# Designing a minibinder against a Deinococcus CopC domain-containing protein

Target sequence: MKKILMLLTALTLSTATAHTAVSSITPSLNAVVAAPRAVQLKFSEPIKLRFSTFRVMAIPAGQSVEAAAKLALAEKADSGRLVSLPLSATITAAQLSIALKANLKSGQYVIAWKILSEDGHPVTGQSTFRIK

Starting binder: SEEEMMKVAERLLGEVFGDEEEKKEFKEWFAEAYQENMFMDLLKNIKANVEKTGLGEKEKQEKFEEEVRESLEDLKKKFLRWKASQ

A model of the two together, with the target as the first chain:
């Protein structure tokens, strides 16, 4: 029973990652870190950055991660509500470093993205980390 | 200006899409995939990259239009793949 469940879980995770577009993130999900200068993303296949949106924002008090991600994606790239700096790259990339503003305060942060796949489908997602 | 960039983009969109119905469907697809301000962000990013070149003003405008056209053609390809999968 547990071996079968582990196999099904592993297969589920393997198939699920084919739909996420983002294969790894640093800081990792729910990490507690000193204020980073950048967020690193690796993609499951190269993507065109020109057609993708990446945002990092402090999560407002009382908001869910999902609500904060939607707010962050609605912001203009240079919004003062964001802690991410605008991207200047217009290339295809298998990975990306998102520069952050200096002197970030302690608290919870969301990393949010919207990636336009080659199939013409947007893939959205989010992750979170905490600055101690 | 944002108004000038949008006028250029609309003209180039008309050149990339010869069929008005297809252009309308593309705009609907793009609006569903992105919020409206994301297209202006795309244009601003292209403009910023062109401004970093050492080109003269005429060449910068030509480069801007070339990059916008290439982006619209890439988006059209993605739209057509999406439409075919429906």
């Amino acid at each position: 029973m547990k071996k079968i469940l582990m196999l099904l879980t592993a297969l589920t995770l393997s198939t699920a990652t084919a739909h996420t577009a983002v294969s790894s993130i640093t800081p990792s999900l729910n990490a507690v870190v000193a204020a980073p200068r950048a967020v690193q993303l690796k993609f499951s296949e190269p993507i065109k950055l020109r057609f993708s949106t990446f945002r990092v924002m402090a999560i407002p008090a009382g908001q869910s991660v999902e609500a904060a991600a939607k707010l962050a994606l609605a912001e203009k790239a240079d919004s003062g509500r964001l802690v991410s700096l605008p991207l200047s790259a217009t290339i295809t990339a298998a990975q990306l470093s998102i520069a952050l503003k200096a002197n970030l305060k302690s608290g919870q942060y969301v990393i949010a993205w919207k990636i336009l796949s080659e199939d013409g489908h947007p893939v959205t997602g989010q992750s979170t980390f905490r600055i101690k | 200006s944002e108004e000038e960039m949008m006028k250029v983009a609309e003209r180039l969109l008309g050149e990339v899409f010869g069929d008005e119905e297809e252009k309308k469907e593309f705009k609907e697809w793009f609006a569903e995939a992105y919020q409206e301000n994301m297209f202006m962000d795309l244009l601003k990013n292209i403009k910023a990259n062109v401004e970093k070149t050492g080109l003269g003003e005429k060449e910068k405008q030509e480069k801007f239009e070339e990059e916008v056209r290439e982006s619209l053609e890439d988006l059209k390809k993605k739209f057509l793949r999406w439409k075919a999968s429906q």

All structures here are computed, as is every verdict on whether a replacement strengthens binding, weakens it or leaves it alone; nothing is measured.

## Helices 3 and 4

Binder W82, in helix 4, rests against target G120 and H121 and shares a backbone hydrogen bond with D119. What does W82->F do to the template, the best design so far, which for now is the starting binder?

Prediction: The replacement is harmless but no improvement, so W82 stays. Phenylalanine makes the same contacts, suggesting that a smaller aromatic ring covers this patch adequately.

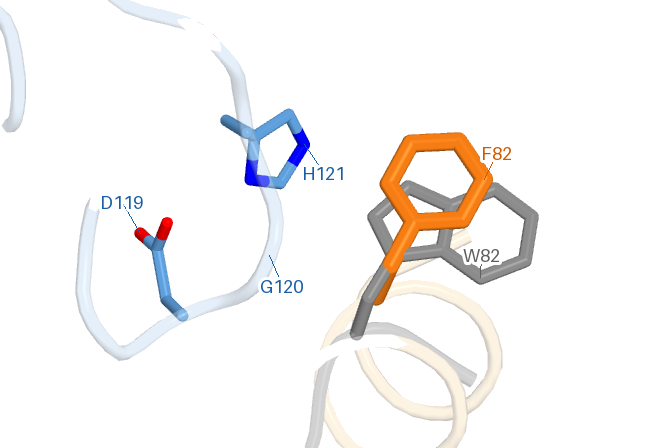
W82->F beside target D119, G120 and H121, with the old side chain gray, the new one orange and target residues blue. In every panel, a dashed line is a polar contact in that particular model; the discussion ignores those that don't recur across predictions.

Binder N49, in helix 3, only grazes target S88 and T90. Does N49->H make a difference?

Prediction: This design is about as good a predicted binder as the template, which keeps N49. Histidine finds no lasting contact with the target, so the position probably lies too far out to matter much.

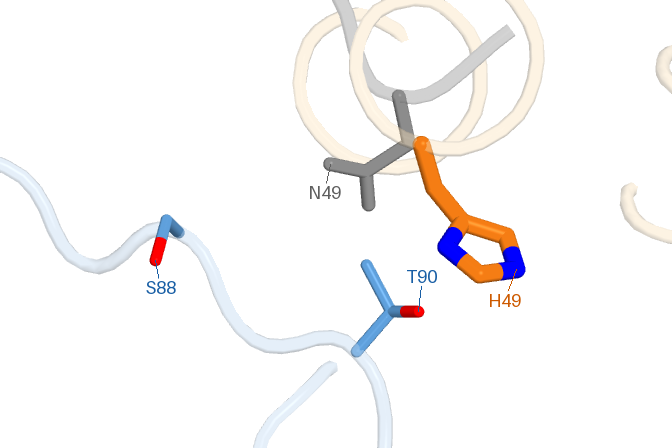
N49->H with target S88 and T90.

Binder L75, in helix 4, leans on the ring of target F51. How does L75->F fare, offering a ring of its own?

Prediction: The result is a poorer predicted binder, and L75 remains. The design cannot be placed on the target with confidence, so there are no new contacts to read. Perhaps a rigid ring does not fit the space that leucine fills.

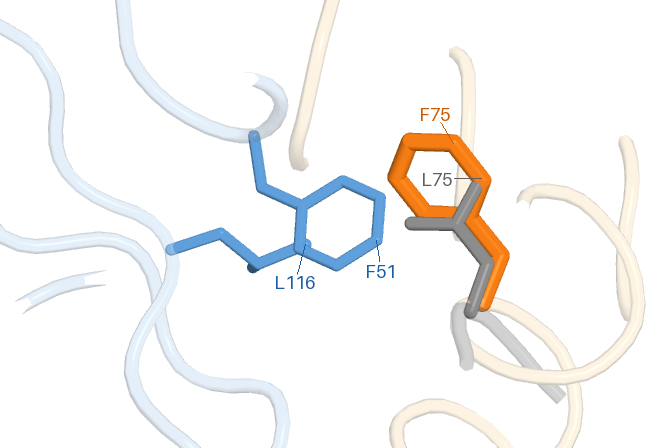
L75->F with target F51 and L116.

Binder D41, in helix 3, forms a salt bridge with target R55. What if D41->E lengthens the side chain by a carbon?

Prediction: The extra length is predicted to be harmless, and the template is unchanged. Glutamate pairs with R55 too, presumably because the long, flexible arginine can meet either acid.

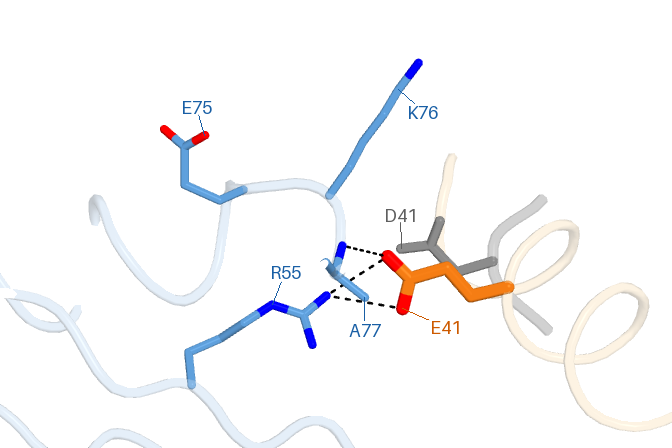
D41->E among target R55, E75, K76 and A77.

Binder S71, in helix 4, hydrogen-bonds to target R50 and touches F51. What comes of putting a negative charge there with S71->D?

Prediction: Modelled binding is about the same, and S71 is retained. Aspartate forms a salt bridge with R50 and lies against both R50 and F51. Trading a hydrogen bond for an ion pair may gain little, since charged groups must shed water to meet.

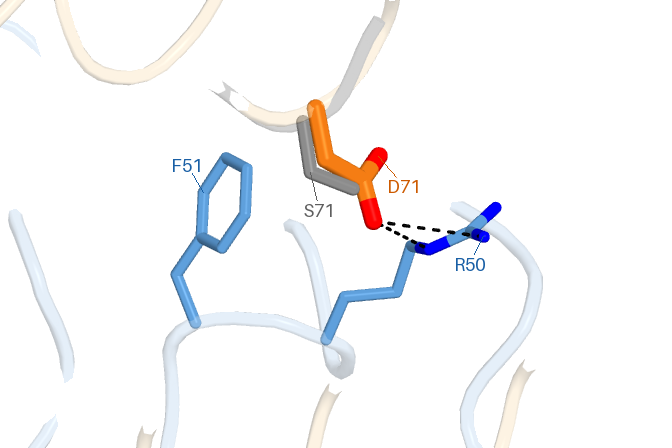
S71->D next to target R50 and F51.

## Where helix 2 meets helix 3

Binder A33, in helix 2, touches target P122, while its backbone hydrogen-bonds to K114. How does the interface respond to the bulkier A33->L?

Prediction: The design is neither a better nor a poorer predicted binder, so A33 stays. Leucine preserves alanine's contacts, but neighboring binder Y34 stops resting on target F51 and L116. The added bulk seems tolerated, with no net benefit.

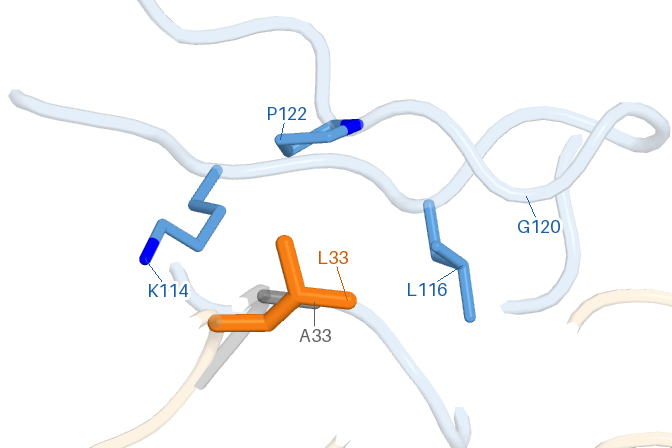
A33->L with target K114, L116, G120 and P122.

Binder Q35, at the start of helix 3, makes only glancing contact with target L73 and A74. What follows when Q35->L exchanges its amide for a hydrocarbon?

Prediction: This is a better predicted binder, and it becomes the template. L35 settles against target L116, and the surrounding contacts shift. Binder E2 gains a salt bridge with target K76, and binder N37 a hydrogen bond to the backbone of target E75. Binder Y34 gives up its packing against target F51 and L116 and its hydrogen bond to the F51 backbone, while its own backbone now bonds to target K114. Covering the nonpolar L116 is a likely source of the gain, though the wider rearrangement may contribute.

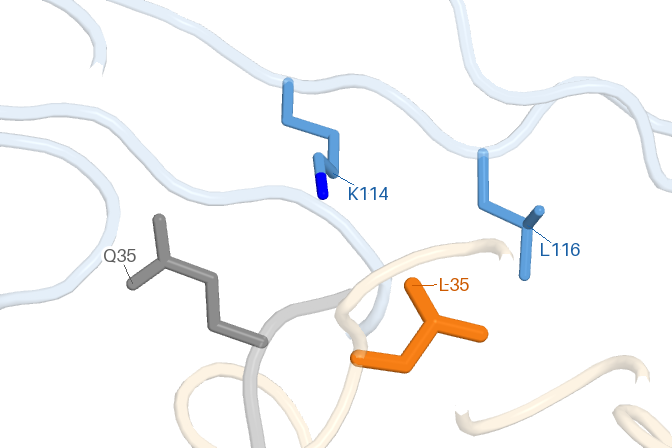
Q35->L near target K114 and L116, with the old binder laid onto the new pose.

Binder N37, in helix 3, now hydrogen-bonds to the backbone of target A74 and E75. Is the aromatic ring of N37->F helpful, harmless or harmful?

Prediction: It is predicted to be harmful, and N37 stays. The ring lies across target A74, E75 and K76, while binder Y34 reverts to its earlier contacts. Binder E2 loses target K76, and binder A33 loses target P122. The large ring may push the binder out of the arrangement that came with L35.

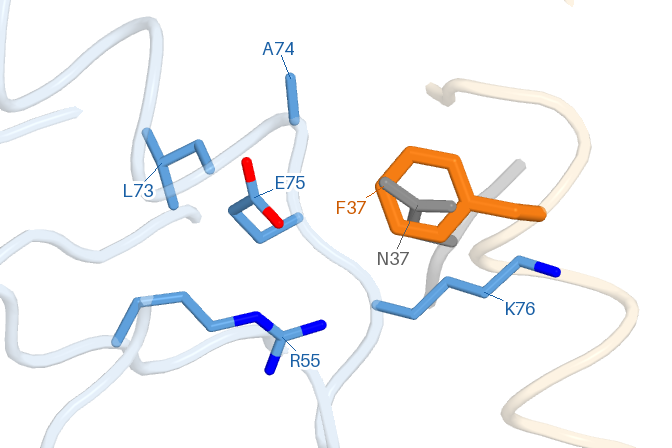
N37->F with target R55, L73, A74, E75 and K76.

Next along helix 3, binder M38 lies against target R50 and F51. What happens when M38->S makes it small and polar?

Prediction: Serine gives a poorer predicted binder, so methionine is kept. S38 scarcely reaches the target stretch from R50 to T53, and binder Y34 trades its backbone hydrogen bond to target K114 for a packing contact. Serine probably leaves bare a surface that methionine covers.

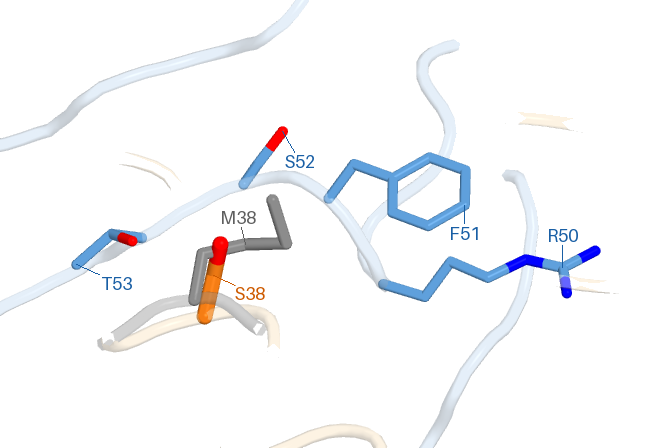
M38->S facing target R50, F51, S52 and T53.

## Around the target's lysines and arginines

Binder D74, in helix 4, forms a salt bridge with target K48 and touches F51, but also sits near the like charge of target E118. Which way does the balance tip when D74->N removes its charge?

Prediction: The design is a far poorer predicted binder, and D74 stays. No reliable bound arrangement emerges. Since asparagine is nearly the same size as aspartate, the charge is the likely issue: attraction to the target's basic residues seems to outweigh any repulsion from E118.

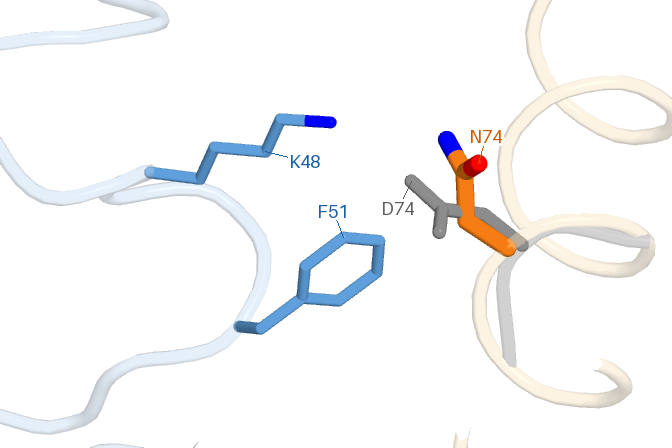
D74->N with target K48 and F51.

Binder D41 is still paired with target R55. What does the same acid-to-amide replacement, D41->N, do here?

Prediction: It is predicted to be very harmful and is not carried forward. The binder's position on the target becomes uncertain. Given that glutamate is tolerated, negative charge opposite R55 appears to matter more than exact length.

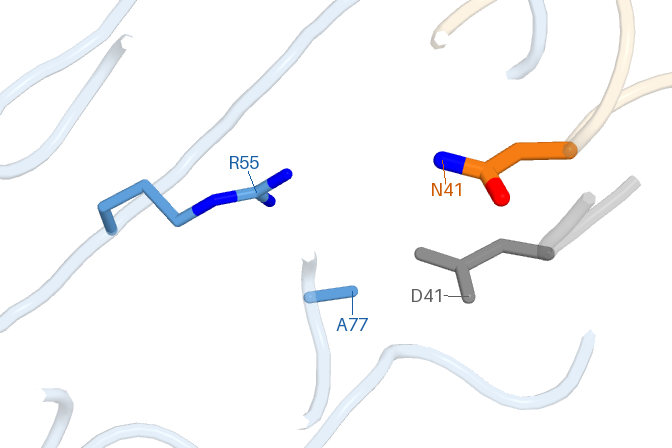
D41->N with target R55 and A77.

Return to binder M38 and its contacts with target R50 and F51. How does M38->K fare, with a long side chain ending in a positive charge?

Prediction: Lysine makes a poorer predicted binder, and the template keeps M38. Methionine's packing is lost, and the new charge sits close to target R55, which probably repels it. Binder D74 gains packing against target K48, but binder E2, A33 and Y34 lose their respective contacts with target K76, P122 and K114. Taken with serine, this suggests that the position needs both reach and nonpolar character.

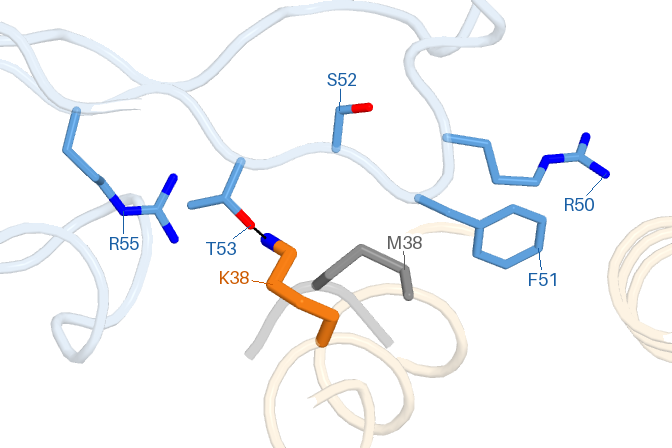
M38->K among target R50, F51, S52, T53 and R55.

Binder Y34, in the loop between helices 2 and 3, holds target K114 through a backbone hydrogen bond. What is the effect of Y34->E?

Prediction: The replacement is predicted to be helpful, and E34 joins L35 in the template. The backbone bond persists, and in helix 4 binder K78 gains a hydrogen bond to the backbone of target S117. The local contacts do not explain the gain. An acid may suit the neighborhood of K114, but no salt bridge appears there.

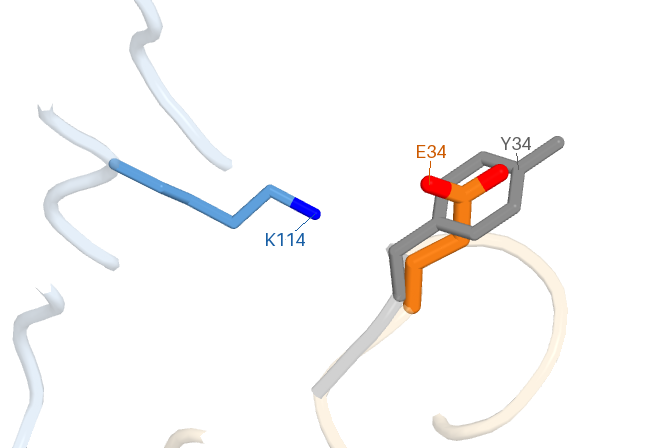
Y34->E beside target K114.

In this template, binder S71 only brushes target R50 and F51. What does S71->D do in its new setting?

Prediction: Once more it is harmless, with no predicted advantage, and serine stays. D71 forms a salt bridge with R50 and touches F51. However, binder D74 loses the bridge it now makes with R50, and binder K78 loses its bond to target S117. The acids may simply be competing for the same arginine.

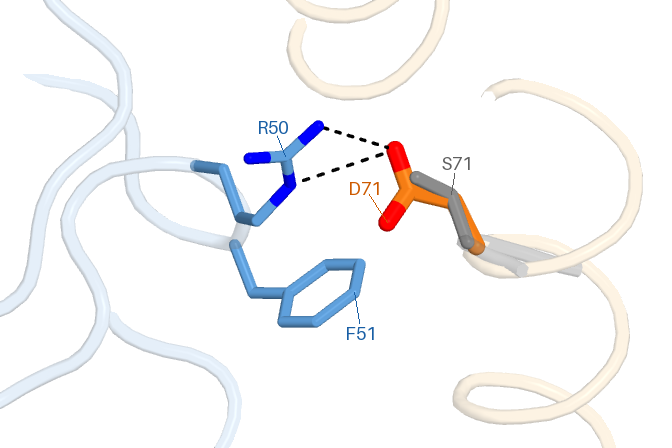
S71->D in the later template, with target R50 and F51.

## Along helix 3

Binder N37 currently hydrogen-bonds to the backbone of target L73 and A74. What if N37->D turns its amide into an acid?

Prediction: Computed binding hardly changes, and the template stands. Aspartate, which cannot donate hydrogen bonds as the amide does, has no stable target contact, and binder E2 loses its salt bridge with target K76. Apparently the asparagine's hydrogen bonds contribute little.

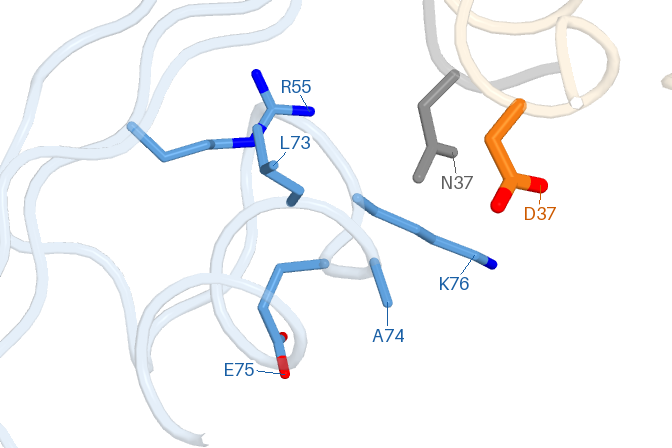
N37->D with target R55 and the stretch from L73 to K76.

Consider the same N37, with the same bonds to target L73 and A74. How does the branched, nonpolar N37->I compare?

Prediction: Isoleucine yields a better predicted binder and enters the template. It nestles against A74, with no contacts changing elsewhere. A reading that fits all three replacements is that the hydrogen bonds are dispensable, and that nonpolar contact helps if the side chain is compact enough to leave its neighbors undisturbed.

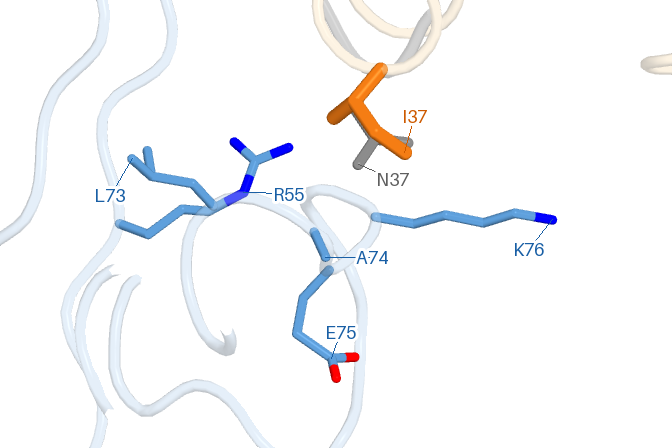
N37->I alongside target R55, L73, A74, E75 and K76.

One helical turn further on, binder D41 keeps its salt bridge with target R55. What does a nonpolar side chain, D41->M, bring to this site?

Prediction: A far poorer predicted binder results, and D41 is retained. Methionine merely skims target T53, R55 and A77. The links from binder E2 to target K76 and from binder K78 to target S117 also disappear. As with asparagine, the likely cause is leaving R55 without its acidic partner.

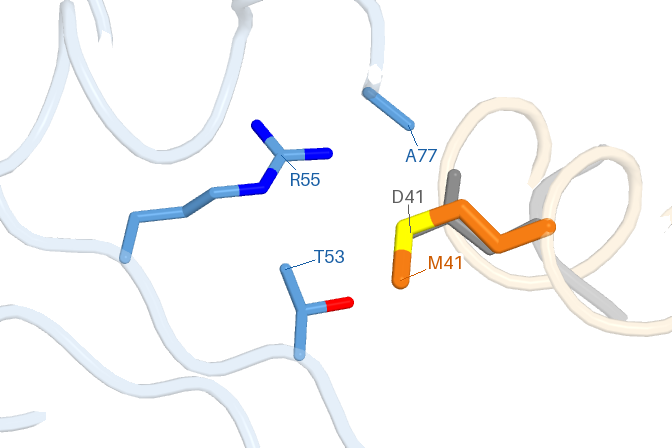
D41->M with target T53, R55 and A77.

Binder L42, in helix 3, sits against target R50 and F51. What happens with the larger, aromatic L42->F?

Prediction: This replacement is predicted to be harmful, so leucine stays. F42 keeps contact with R50 but loses F51, which binder S71 now touches. Binder K44 comes close to the like charge of target K76, and binder K78 loses its bond to target S117. The ring probably fits less well beside F51 and nudges the helices out of place.

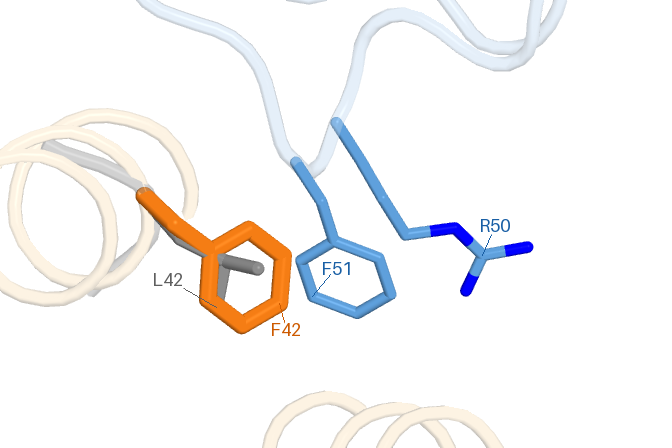
L42->F next to target R50 and F51.

## The interface as a whole

The best design overall carries Q35->L, Y34->E and N37->I. It is a far better predicted binder than the starting sequence, and its interface is modelled with confidence.

Final binder: SEEEMMKVAERLLGEVFGDEEEKKEFKEWFAEAELEIMFMDLLKNIKANVEKTGLGEKEKQEKFEEEVRESLEDLKKKFLRWKASQ

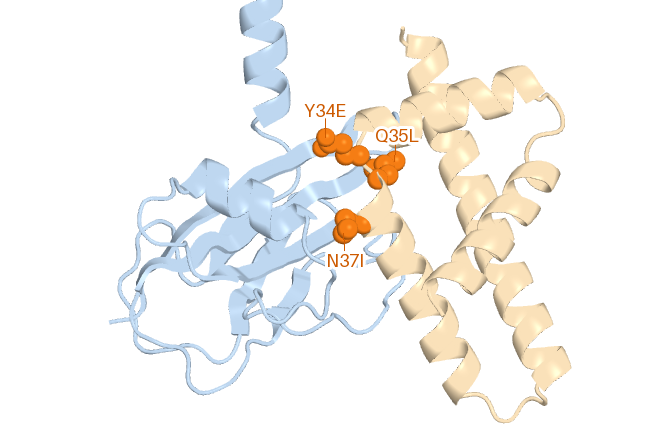
The final complex, with the target pale blue, the binder pale orange and the side chains that differ from the start shown as orange spheres.

What, then, does this target want from a binder? Above all, the predictions favor acids at binder positions 41 and 74. Either aspartate or glutamate at 41 serves target R55, while D74 pairs with target K48 or, in the final design, R50. Removing either charge brings the largest predicted losses. An extra acid at binder position 71 adds nothing evident.

Around target F51, the predictions favor nonpolar side chains without rings: methionine at binder position 38 and leucine at 42 and 75. Near the start of helix 3, they favor leucine at 35 against target L116, isoleucine at 37 against target A74, and glutamate at 34 in the preceding loop. Binder W29, K78, R81 and W82 cover the target stretch from L116 to H121, though of these only position 82 is varied, and it accepts phenylalanine as well.

The choices to avoid, by these predictions, are an uncharged residue at binder position 41 or 74, a small polar or positively charged one at 38, and a bulky phenylalanine at 37, 42 or 75.